# Reshaping a minibinder against a Cerasicoccus chemotaxis-related protein

The target is a chemotaxis-related protein from Cerasicoccus, or possibly one domain of it. Its binding site combines largely nonpolar strands with neighbouring loops and a short helical stretch.

Target sequence: MLTVLFHLGDQSFAIDAECVEIVIPALPLRPVPGAPAFVGGRFEYRGRIIPVIDLGQLIFKHPLNEGLSSRYMLIQYKKPQGGTALLGLWAERVTETLEVSDDMLAEGGVSPPDARYLGRIFTSPDGAIVQCVETSDLLSAEVRDLLFNEPSAKTAP

Starting minibinder, 77 residues: DRKERLKIAIELFNLMDDLFELVYDDDIDEEIIEKAEELYEKFKELIPSSNFDNPSSFAFIEGEMEEFYEEIMKQRQ

Co-folded model of the target and the binder:
């Protein structure tokens, strides 16, 4: 499968390129009140409001440092009510696409209940260990509802 | 093709990362730094526009950056 390789600090990760719409430079974010710390904010992209997940905060409980290499991977993410919406994944670097065959993949060994998105691992051509991330398991149902469901119109001003 | 546009965008980000490492390293002419920053701003301006979906726009900016990178590397020999 084709993967997109990205980095959080000195650690390497990959996601399935099939779900990635595009990679863009990091853009200013507006806060999401009441959201978990790993929700970095929201931004406008072509008339759409896109929530962004701080992958450093999600995976390591440490916020990412914004820099010139900061990128948002915009993925198609399944909404609770059906259909898909764009979700931004904030990474410190996004470095390449790489074809990964099944015989390169190994079990990661540990899959804690709150990190089910951590999949299999492989060794990149440069010798780095790469952790695959299963994007469909990134967010709890509660967070998906917060980010992609609108409040009832009955409460609108 | 979406996957082809994705590969091009990532290659462009790699080139920009390599370029900024060279440009913000020591002993680089300020004019070269300004040109590198200008190319990056042109790339960032594609993000909110329809030109971002156009492979020709990516390829053009990538070509300018590759030529600029090679020019810097020749000057550092």

The binder's first helix runs from target E18 across V20 to P25 and V94 to T97, reaching L68 and R71. Its second helix and the following loop face target I24, P25, Y45 and R46.

All structures and effects on binding described here come from computer modelling, not measurement. Each round makes substitutions in the current lead, the best design so far, and is judged against it.

## Round 1

The substitutions are N to W at position 14 and D to R at position 17, both in the first helix. N14 hydrogen-bonds to the backbone of target T95, while D17 bonds to target S69 and forms a salt bridge with target R71.

The pair is predicted to weaken binding and is dropped. No reliable pose emerges, but placing an arginine opposite target R71 plausibly turns attraction into repulsion.

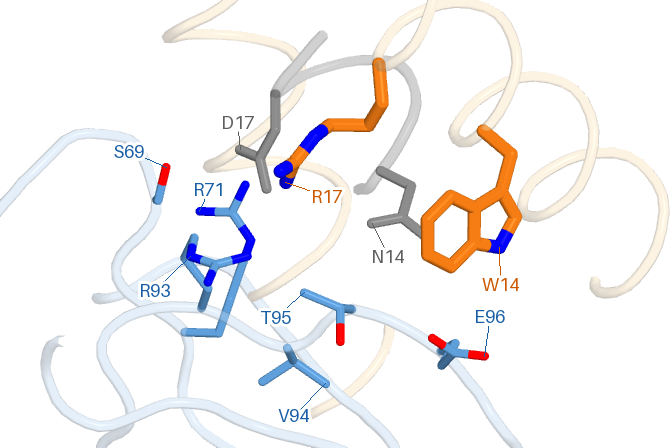
N to W at position 14 and D to R at position 17, overlaid on the earlier pose near target S69, R71 and T95, with old side chains gray, new ones orange and target residues blue. Dashes in these pictures mark polar contacts in a single prediction; the text follows the consensus of the predictions, so the two can differ.

## Round 2

Next come S to T at position 49, ending the second helix, and F to Y at position 52, in the following loop. The S49 backbone bonds to target R46, and F52 rests on target I22.

Computed binding hardly moves, so the starting design stays. Neither new residue holds a lasting contact, suggesting that the old contacts contribute little here.

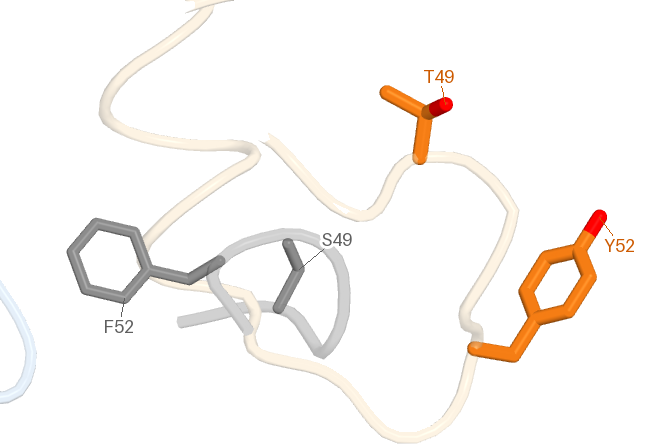
S to T at position 49 and F to Y at position 52, with the old binder overlaid on the new pose and no target residue near enough to draw.

## Round 3

This round tries L to I at position 6 and N to H at position 14. In the first helix, L6 lies against target V4, V20 and I22, and N14 bonds to the backbone of target T95.

The substitutions are predicted to be neutral and are not kept. I6 retains only target V20, and H14 touches target T95 without the hydrogen bond. New packing elsewhere, including binder I10 against target T97, may compensate.

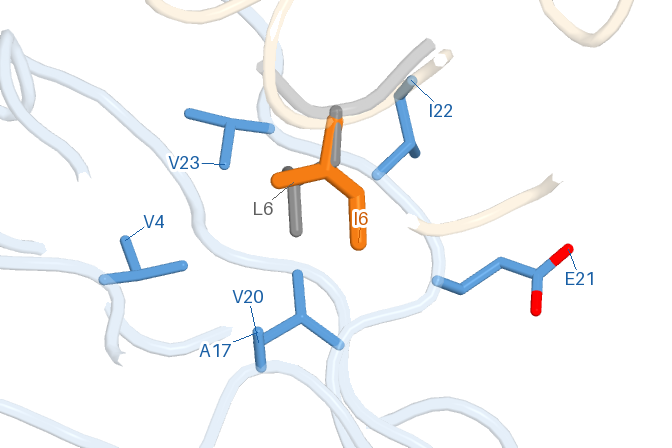
L to I at position 6, beside target V4, V20 and I22.

## Round 4

The second helix receives Y to S at position 40 and I to D at position 47. Y40 hydrogen-bonds to the backbone of target L68, and I47 covers target I24, P25 and Y45.

The variant scores about level with the current lead, which stays. Its pose is too uncertain to explain this, so it is poor evidence that the nonpolar patch accepts a charge.

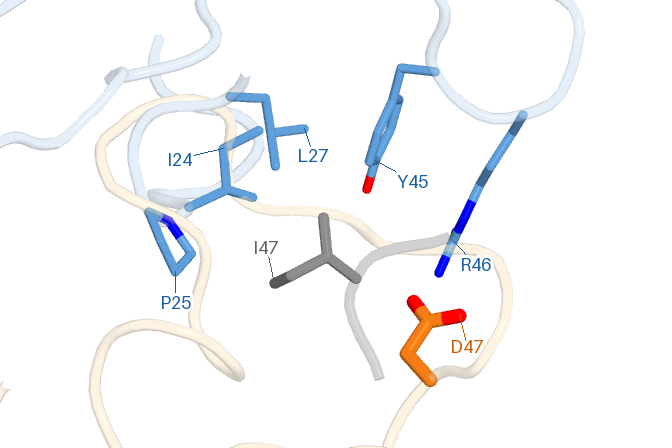
I to D at position 47, overlaid on the earlier pose near target I24, P25 and Y45.

## Round 5

Also in the second helix are K to R at position 42 and P to L at position 48. K42 has no stable target contact, and P48 only grazes target R46.

Computed binding goes up sharply, and this becomes the current lead. L48 nestles against target I24, L27 and Y45, and its backbone bonds to target R46. Since R42 still makes no lasting contact, leucine is the likelier cause: it reaches nonpolar surface that proline does not.

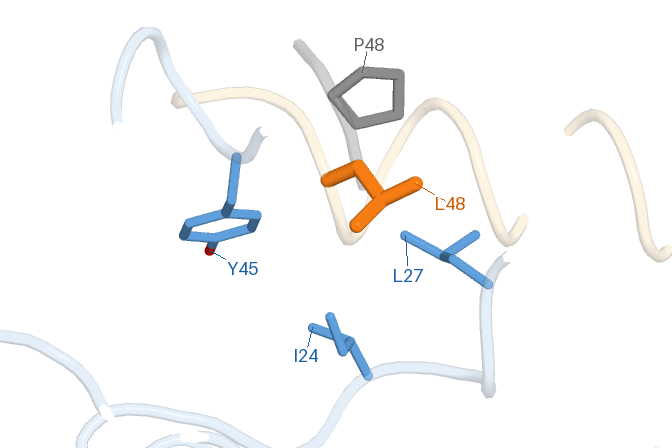
P to L at position 48, with target I24, L27 and Y45.

## Round 6

Here the substitutions are I to Y at position 10 and F to M at position 52. Midway along the first helix, I10 sits among target V4, V23, V94, T95 and E96, while F52 touches target I22.

The variant scores far below the current lead and is discarded. M52 keeps its contact and Y10 trades target V23 for T97, but binder R2, K3 and L6 each lose an interaction. The bulkier tyrosine may disturb how the helix sits.

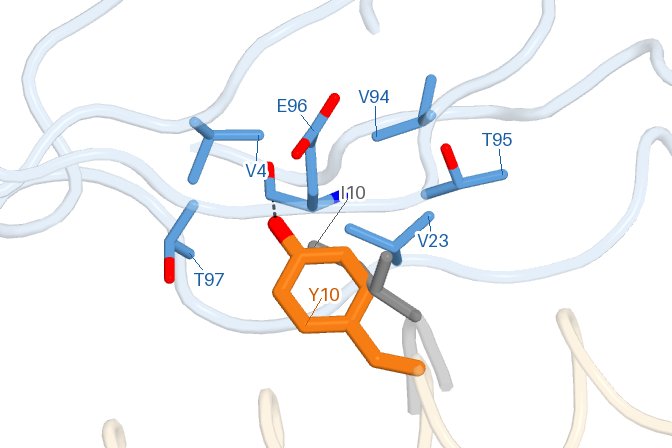
I to Y at position 10, among target V4, V23 and V94 to T97.

## Round 7

R to A at position 5, in the first helix, accompanies Y to L at position 40. In the current lead, R5 skims target I22, and Y40 lightly touches target P25, L68 and R71.

This pair is predicted to be strongly deleterious and is set aside. Neither replacement engages the target steadily, and binder R2 loses its hydrogen bonds to the backbone of target A17, E18 and V20. The cost may therefore be partly indirect.

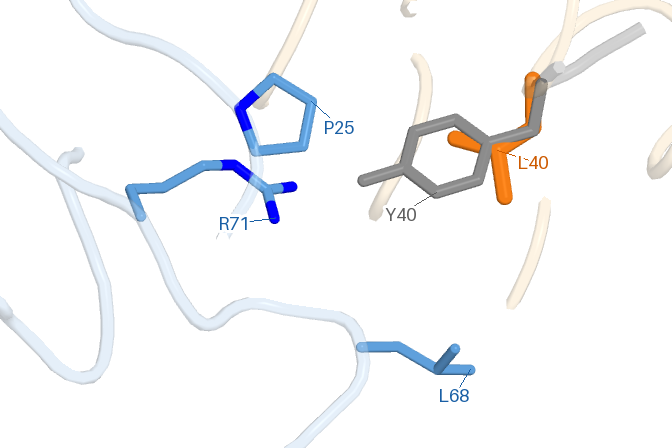
Y to L at position 40, near target P25, L68 and R71.

## Round 8

This round combines L to F at position 6 with I to L at position 47. L6 contacts target V20 and I22, and I47 contacts target P25.

The variant comes out far behind in the prediction, leaving the current lead in place. F6 leaves target I22 and reaches V4, A17 and T97, while L47 makes only glancing contacts. The ring may fit poorly beneath the helix, though the two effects cannot be separated.

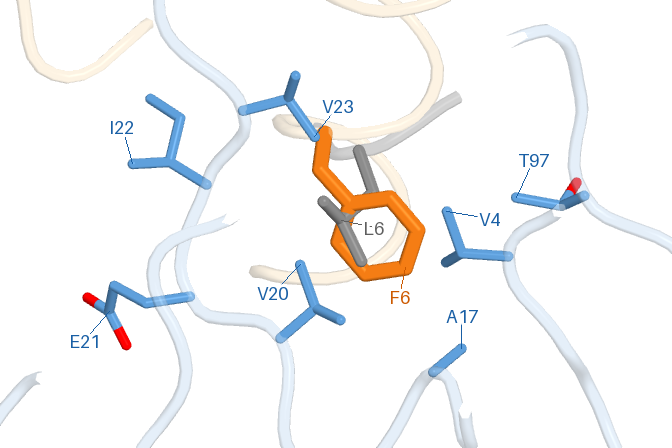
L to F at position 6, with target V4, A17, V20, I22 and T97.

## Round 9

Two neighbours change: I to F at position 47 and L to K at position 48. I47 meets target P25, while L48 covers target I24, L27 and Y45.

Computed binding goes down, and neither substitution is kept. F47 touches target I24 and P25, but K48 merely brushes target L27 and loses the backbone bond to target R46. A charged side chain probably suits this nonpolar patch poorly.

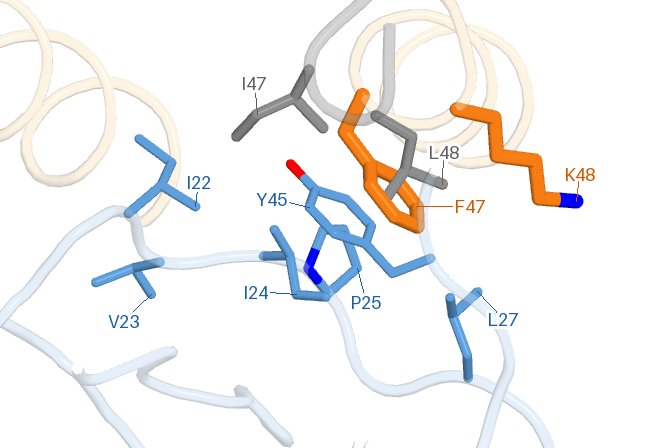
I to F at position 47 and L to K at position 48, facing target I24, P25, L27 and Y45.

## Round 10

The first helix takes R to G at position 5 and F to N at position 13. R5 grazes target I22, and F13 lies across target V23, I24, P25 and R71.

Together they are predicted to weaken binding greatly and are dropped. G5 has no stable contact, while N13 hydrogen-bonds to target R71 and the backbone of target V23. These bonds may not repay the loss of a buried ring, and glycine may also loosen the helix.

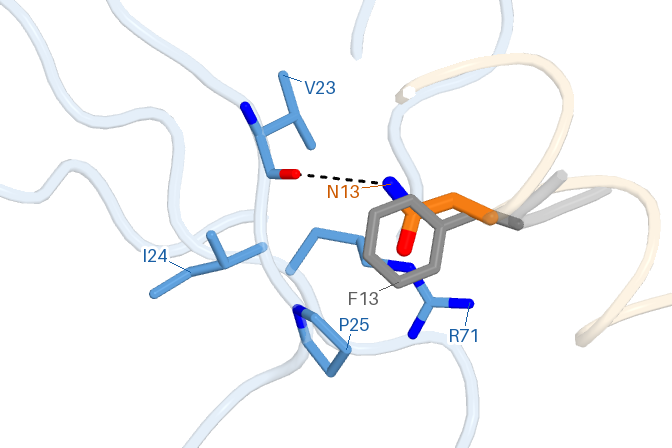
F to N at position 13, beside target V23, I24, P25 and R71.

## Round 11

The substitutions are N to K at position 14 and S to Y at position 49. N14 bonds to the backbone of target T95, and the S49 backbone bonds to target R46.

The variant scores above the current lead and replaces it. Both hydrogen bonds disappear: K14 leans on target T95, and Y49 only skims target R46. These contacts do not explain the gain.

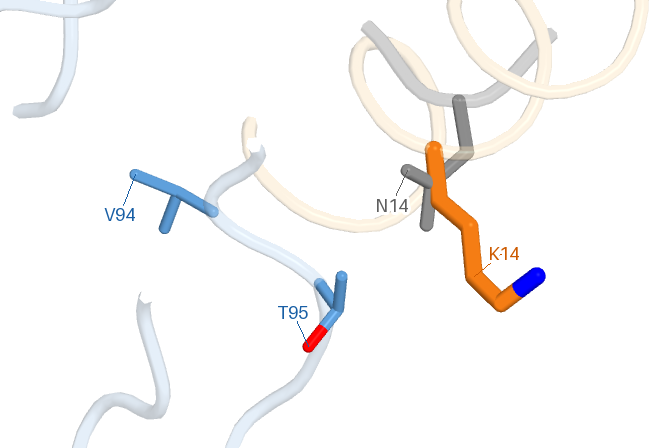
N to K at position 14, next to target V94 and T95.

## Round 12

Next are R to K at position 2 and L to F at position 6. At the start of the first helix, R2 bonds to the backbone of target A17, E18 and V20 and forms a salt bridge with that same glutamate. L6 rests on target V20 and I22.

The pair is predicted to be deleterious and is rejected. K2 pairs with target E21 but makes no backbone bonds, and F6 moves to target V4 and A17. Lysine keeps the charge, yet probably cannot replace arginine's broad array of hydrogen-bond donors.

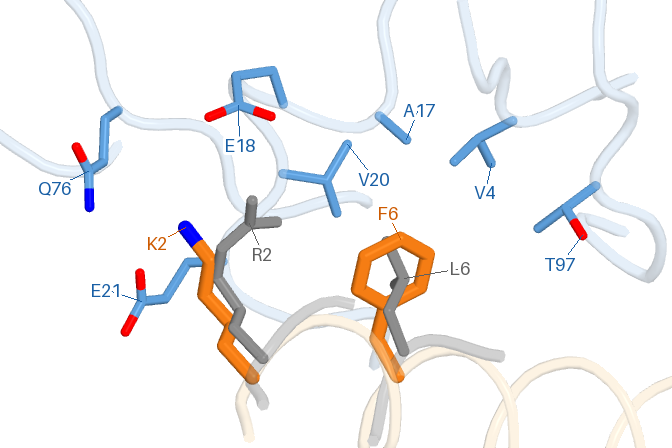
R to K at position 2 and L to F at position 6, near target V4, A17, E18, V20 and E21.

## Round 13

This round introduces R to W at position 2 and K to W at position 14. R2 engages the target backbone around E18, and K14 touches target T95.

Computed binding drops steeply, so the current lead stands. W14 still meets target T95, while W2 lies on target A17 and E18 without the hydrogen bonds or salt bridge. Losing that polar network is a likely cause.

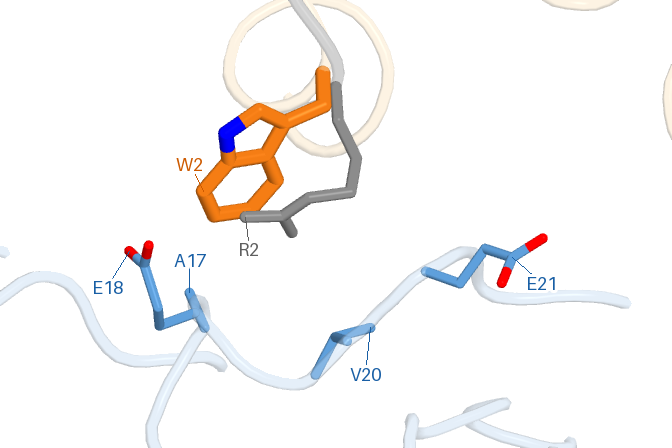
R to W at position 2, with target A17, E18, V20 and E21.

## Round 14

I to L at position 47 returns, now with F to L at position 52. I47 contacts target P25, and F52 just reaches target I22.

The combination is predicted to strengthen binding and becomes the current lead. L47 settles against target I22 and I24, its backbone bonding to target R46, and L52 lies along that arginine. Leucine's different branching may fit better in this setting. The same substitution made only light contacts in round 8, so its value seems to depend on the surrounding sequence.

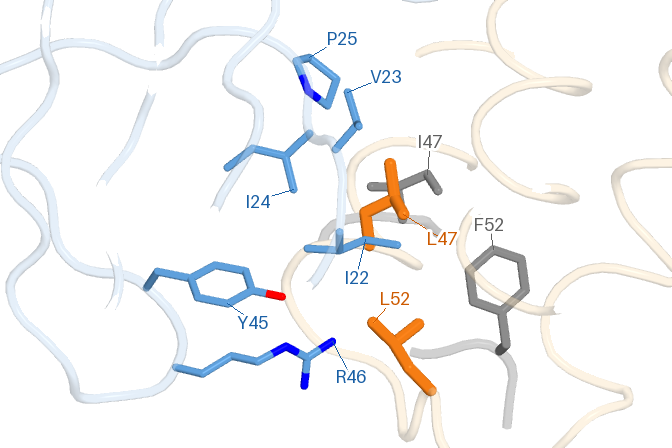
I to L at position 47 and F to L at position 52, around target I22, I24, P25 and R46.

## Round 15

The end of the second helix receives L to G at position 48 and Y to L at position 49. L48 sits on target I24, L27 and Y45, and Y49 brushes target R46.

In the prediction this variant falls far behind, and it is discarded. L49 remains marginal, and G48 only grazes target Y45 and R46. Removing the side chain probably uncovers the nonpolar patch.

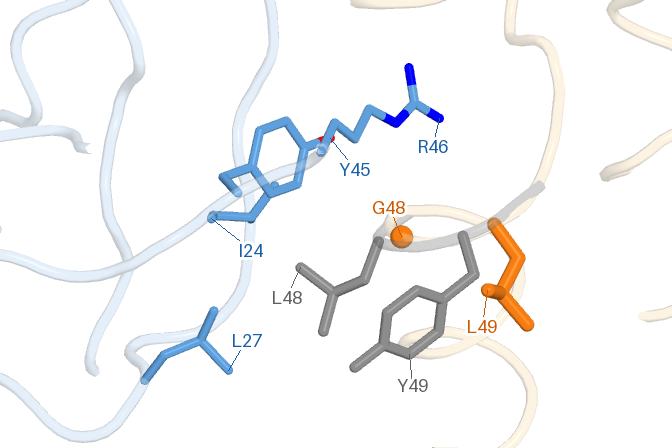
L to G at position 48 and Y to L at position 49, by target I24, L27, Y45 and R46.

## Round 16

K to Q at position 14 is paired with S to E at position 50, in the loop. K14 touches target T95, and the S50 backbone bonds to target R46.

The variant scores below the current lead and is not kept. E50 preserves its bond, but Q14 scarcely reaches target T95, and binder F20 and Y40 lose contacts with target L68 and R71, respectively. Looser seating in that region may account for the decline.

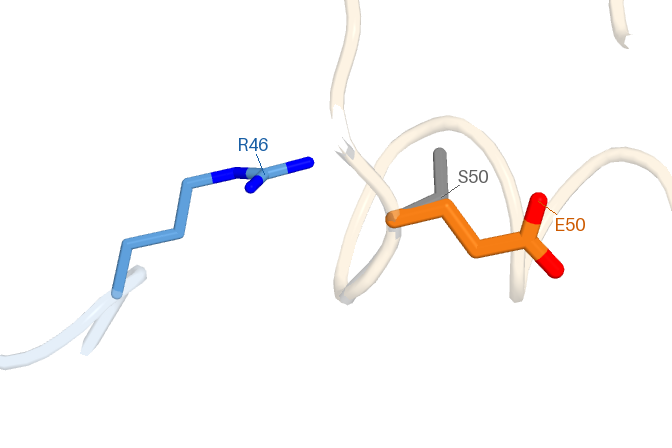
S to E at position 50, beside target R46.

## Round 17

The second helix takes K to A at position 44 and L to H at position 46. K44 rests against target P25, and binder L46 lightly touches target R46.

Predicted binding is essentially unchanged, and the current lead stays. Both replacements keep similar contacts, although binder L52 no longer lies against target R46. Position 44 apparently does not need lysine's length or charge.

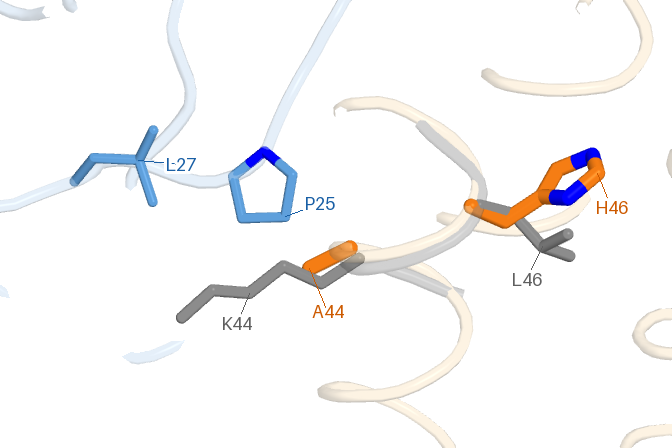
K to A at position 44 and L to H at position 46, with target P25 and L27.

## Round 18

This round makes R to H at position 2 and L to A at position 48. R2 bonds to target A17, E18 and V20, and L48 covers target I24, L27 and Y45.

The pair is predicted to be highly deleterious and is dropped. The binder shifts, H2 keeps only the hydrogen bond to target V20 and packing against target E21, and A48 has no lasting contact. Both shorter side chains probably contribute to the loss.

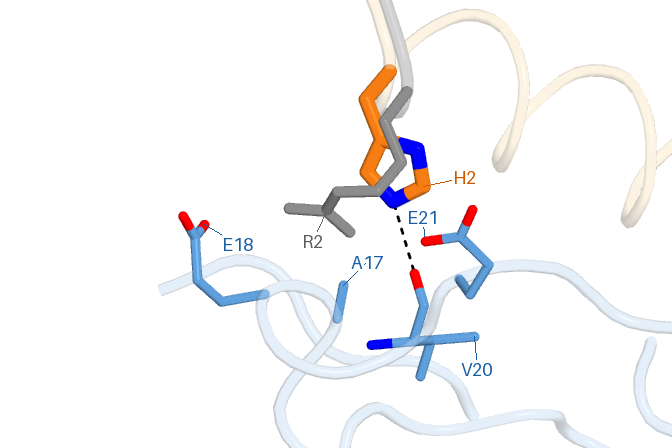
R to H at position 2, near target A17, E18, V20 and E21.

## Round 19

The substitutions are R to F at position 2 and K to I at position 3. Both original residues form salt bridges with target E18, and R2 also bonds to the nearby target backbone.

Computed binding goes down markedly, and the current lead is retained. The pose moves, leaving F2 without a stable contact and I3 against target A17. Nonpolar side chains cannot supply those polar interactions, which likely explains the result.

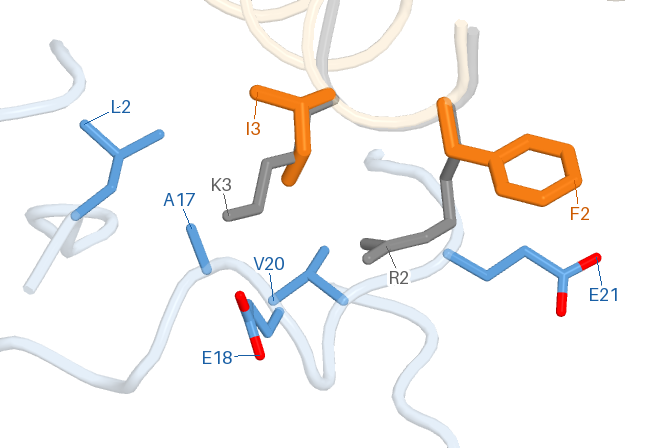
R to F at position 2 and K to I at position 3, near target L2, A17, E18 and E21.

## What the target wants from a binder

The best design overall comes from round 14 and scores far above the start in the prediction. It carries K14, R42, L47, L48, Y49 and L52 as its new residues.

Final sequence: DRKERLKIAIELFKLMDDLFELVYDDDIDEEIIEKAEELYERFKELLLYSNLDNPSSFAFIEGEMEEFYEEIMKQRQ

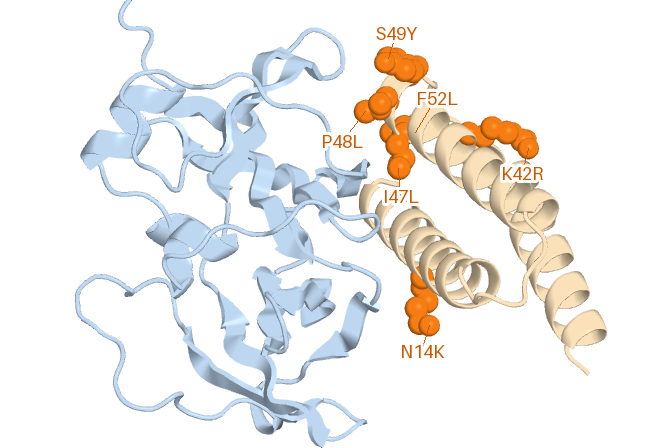
The final complex, with the target pale blue, the binder pale orange and side chains that differ from the start as orange spheres.

Because substitutions come in pairs, individual roles remain inferences. The predictions most consistently favor two binder anchors: arginine at position 2, bonding to target E18 and the surrounding backbone, and leucine at position 48, covering target I24, L27 and Y45.

Between them, the predictions favor medium aliphatic side chains at binder positions 6 and 10 against the target's strands, and phenylalanine at 13 over target V23 to P25. Leucines at 47 and 52 do well together, as do lysine at 14 and tyrosine at 49. In the final model, binder K3, R5 and D17 pair with target E18, E21 and R71, respectively, and binder Y40 bonds to target L68 and R71. Binder positions 44 and 46 appear more tolerant.

The predictions disfavor replacing binder R2, even with lysine, and putting small or charged residues at 48. They also count against designs with aromatic rings at 6 or 10, asparagine at 13, tryptophan at 14, a reversed charge at 17, or very small residues at 5.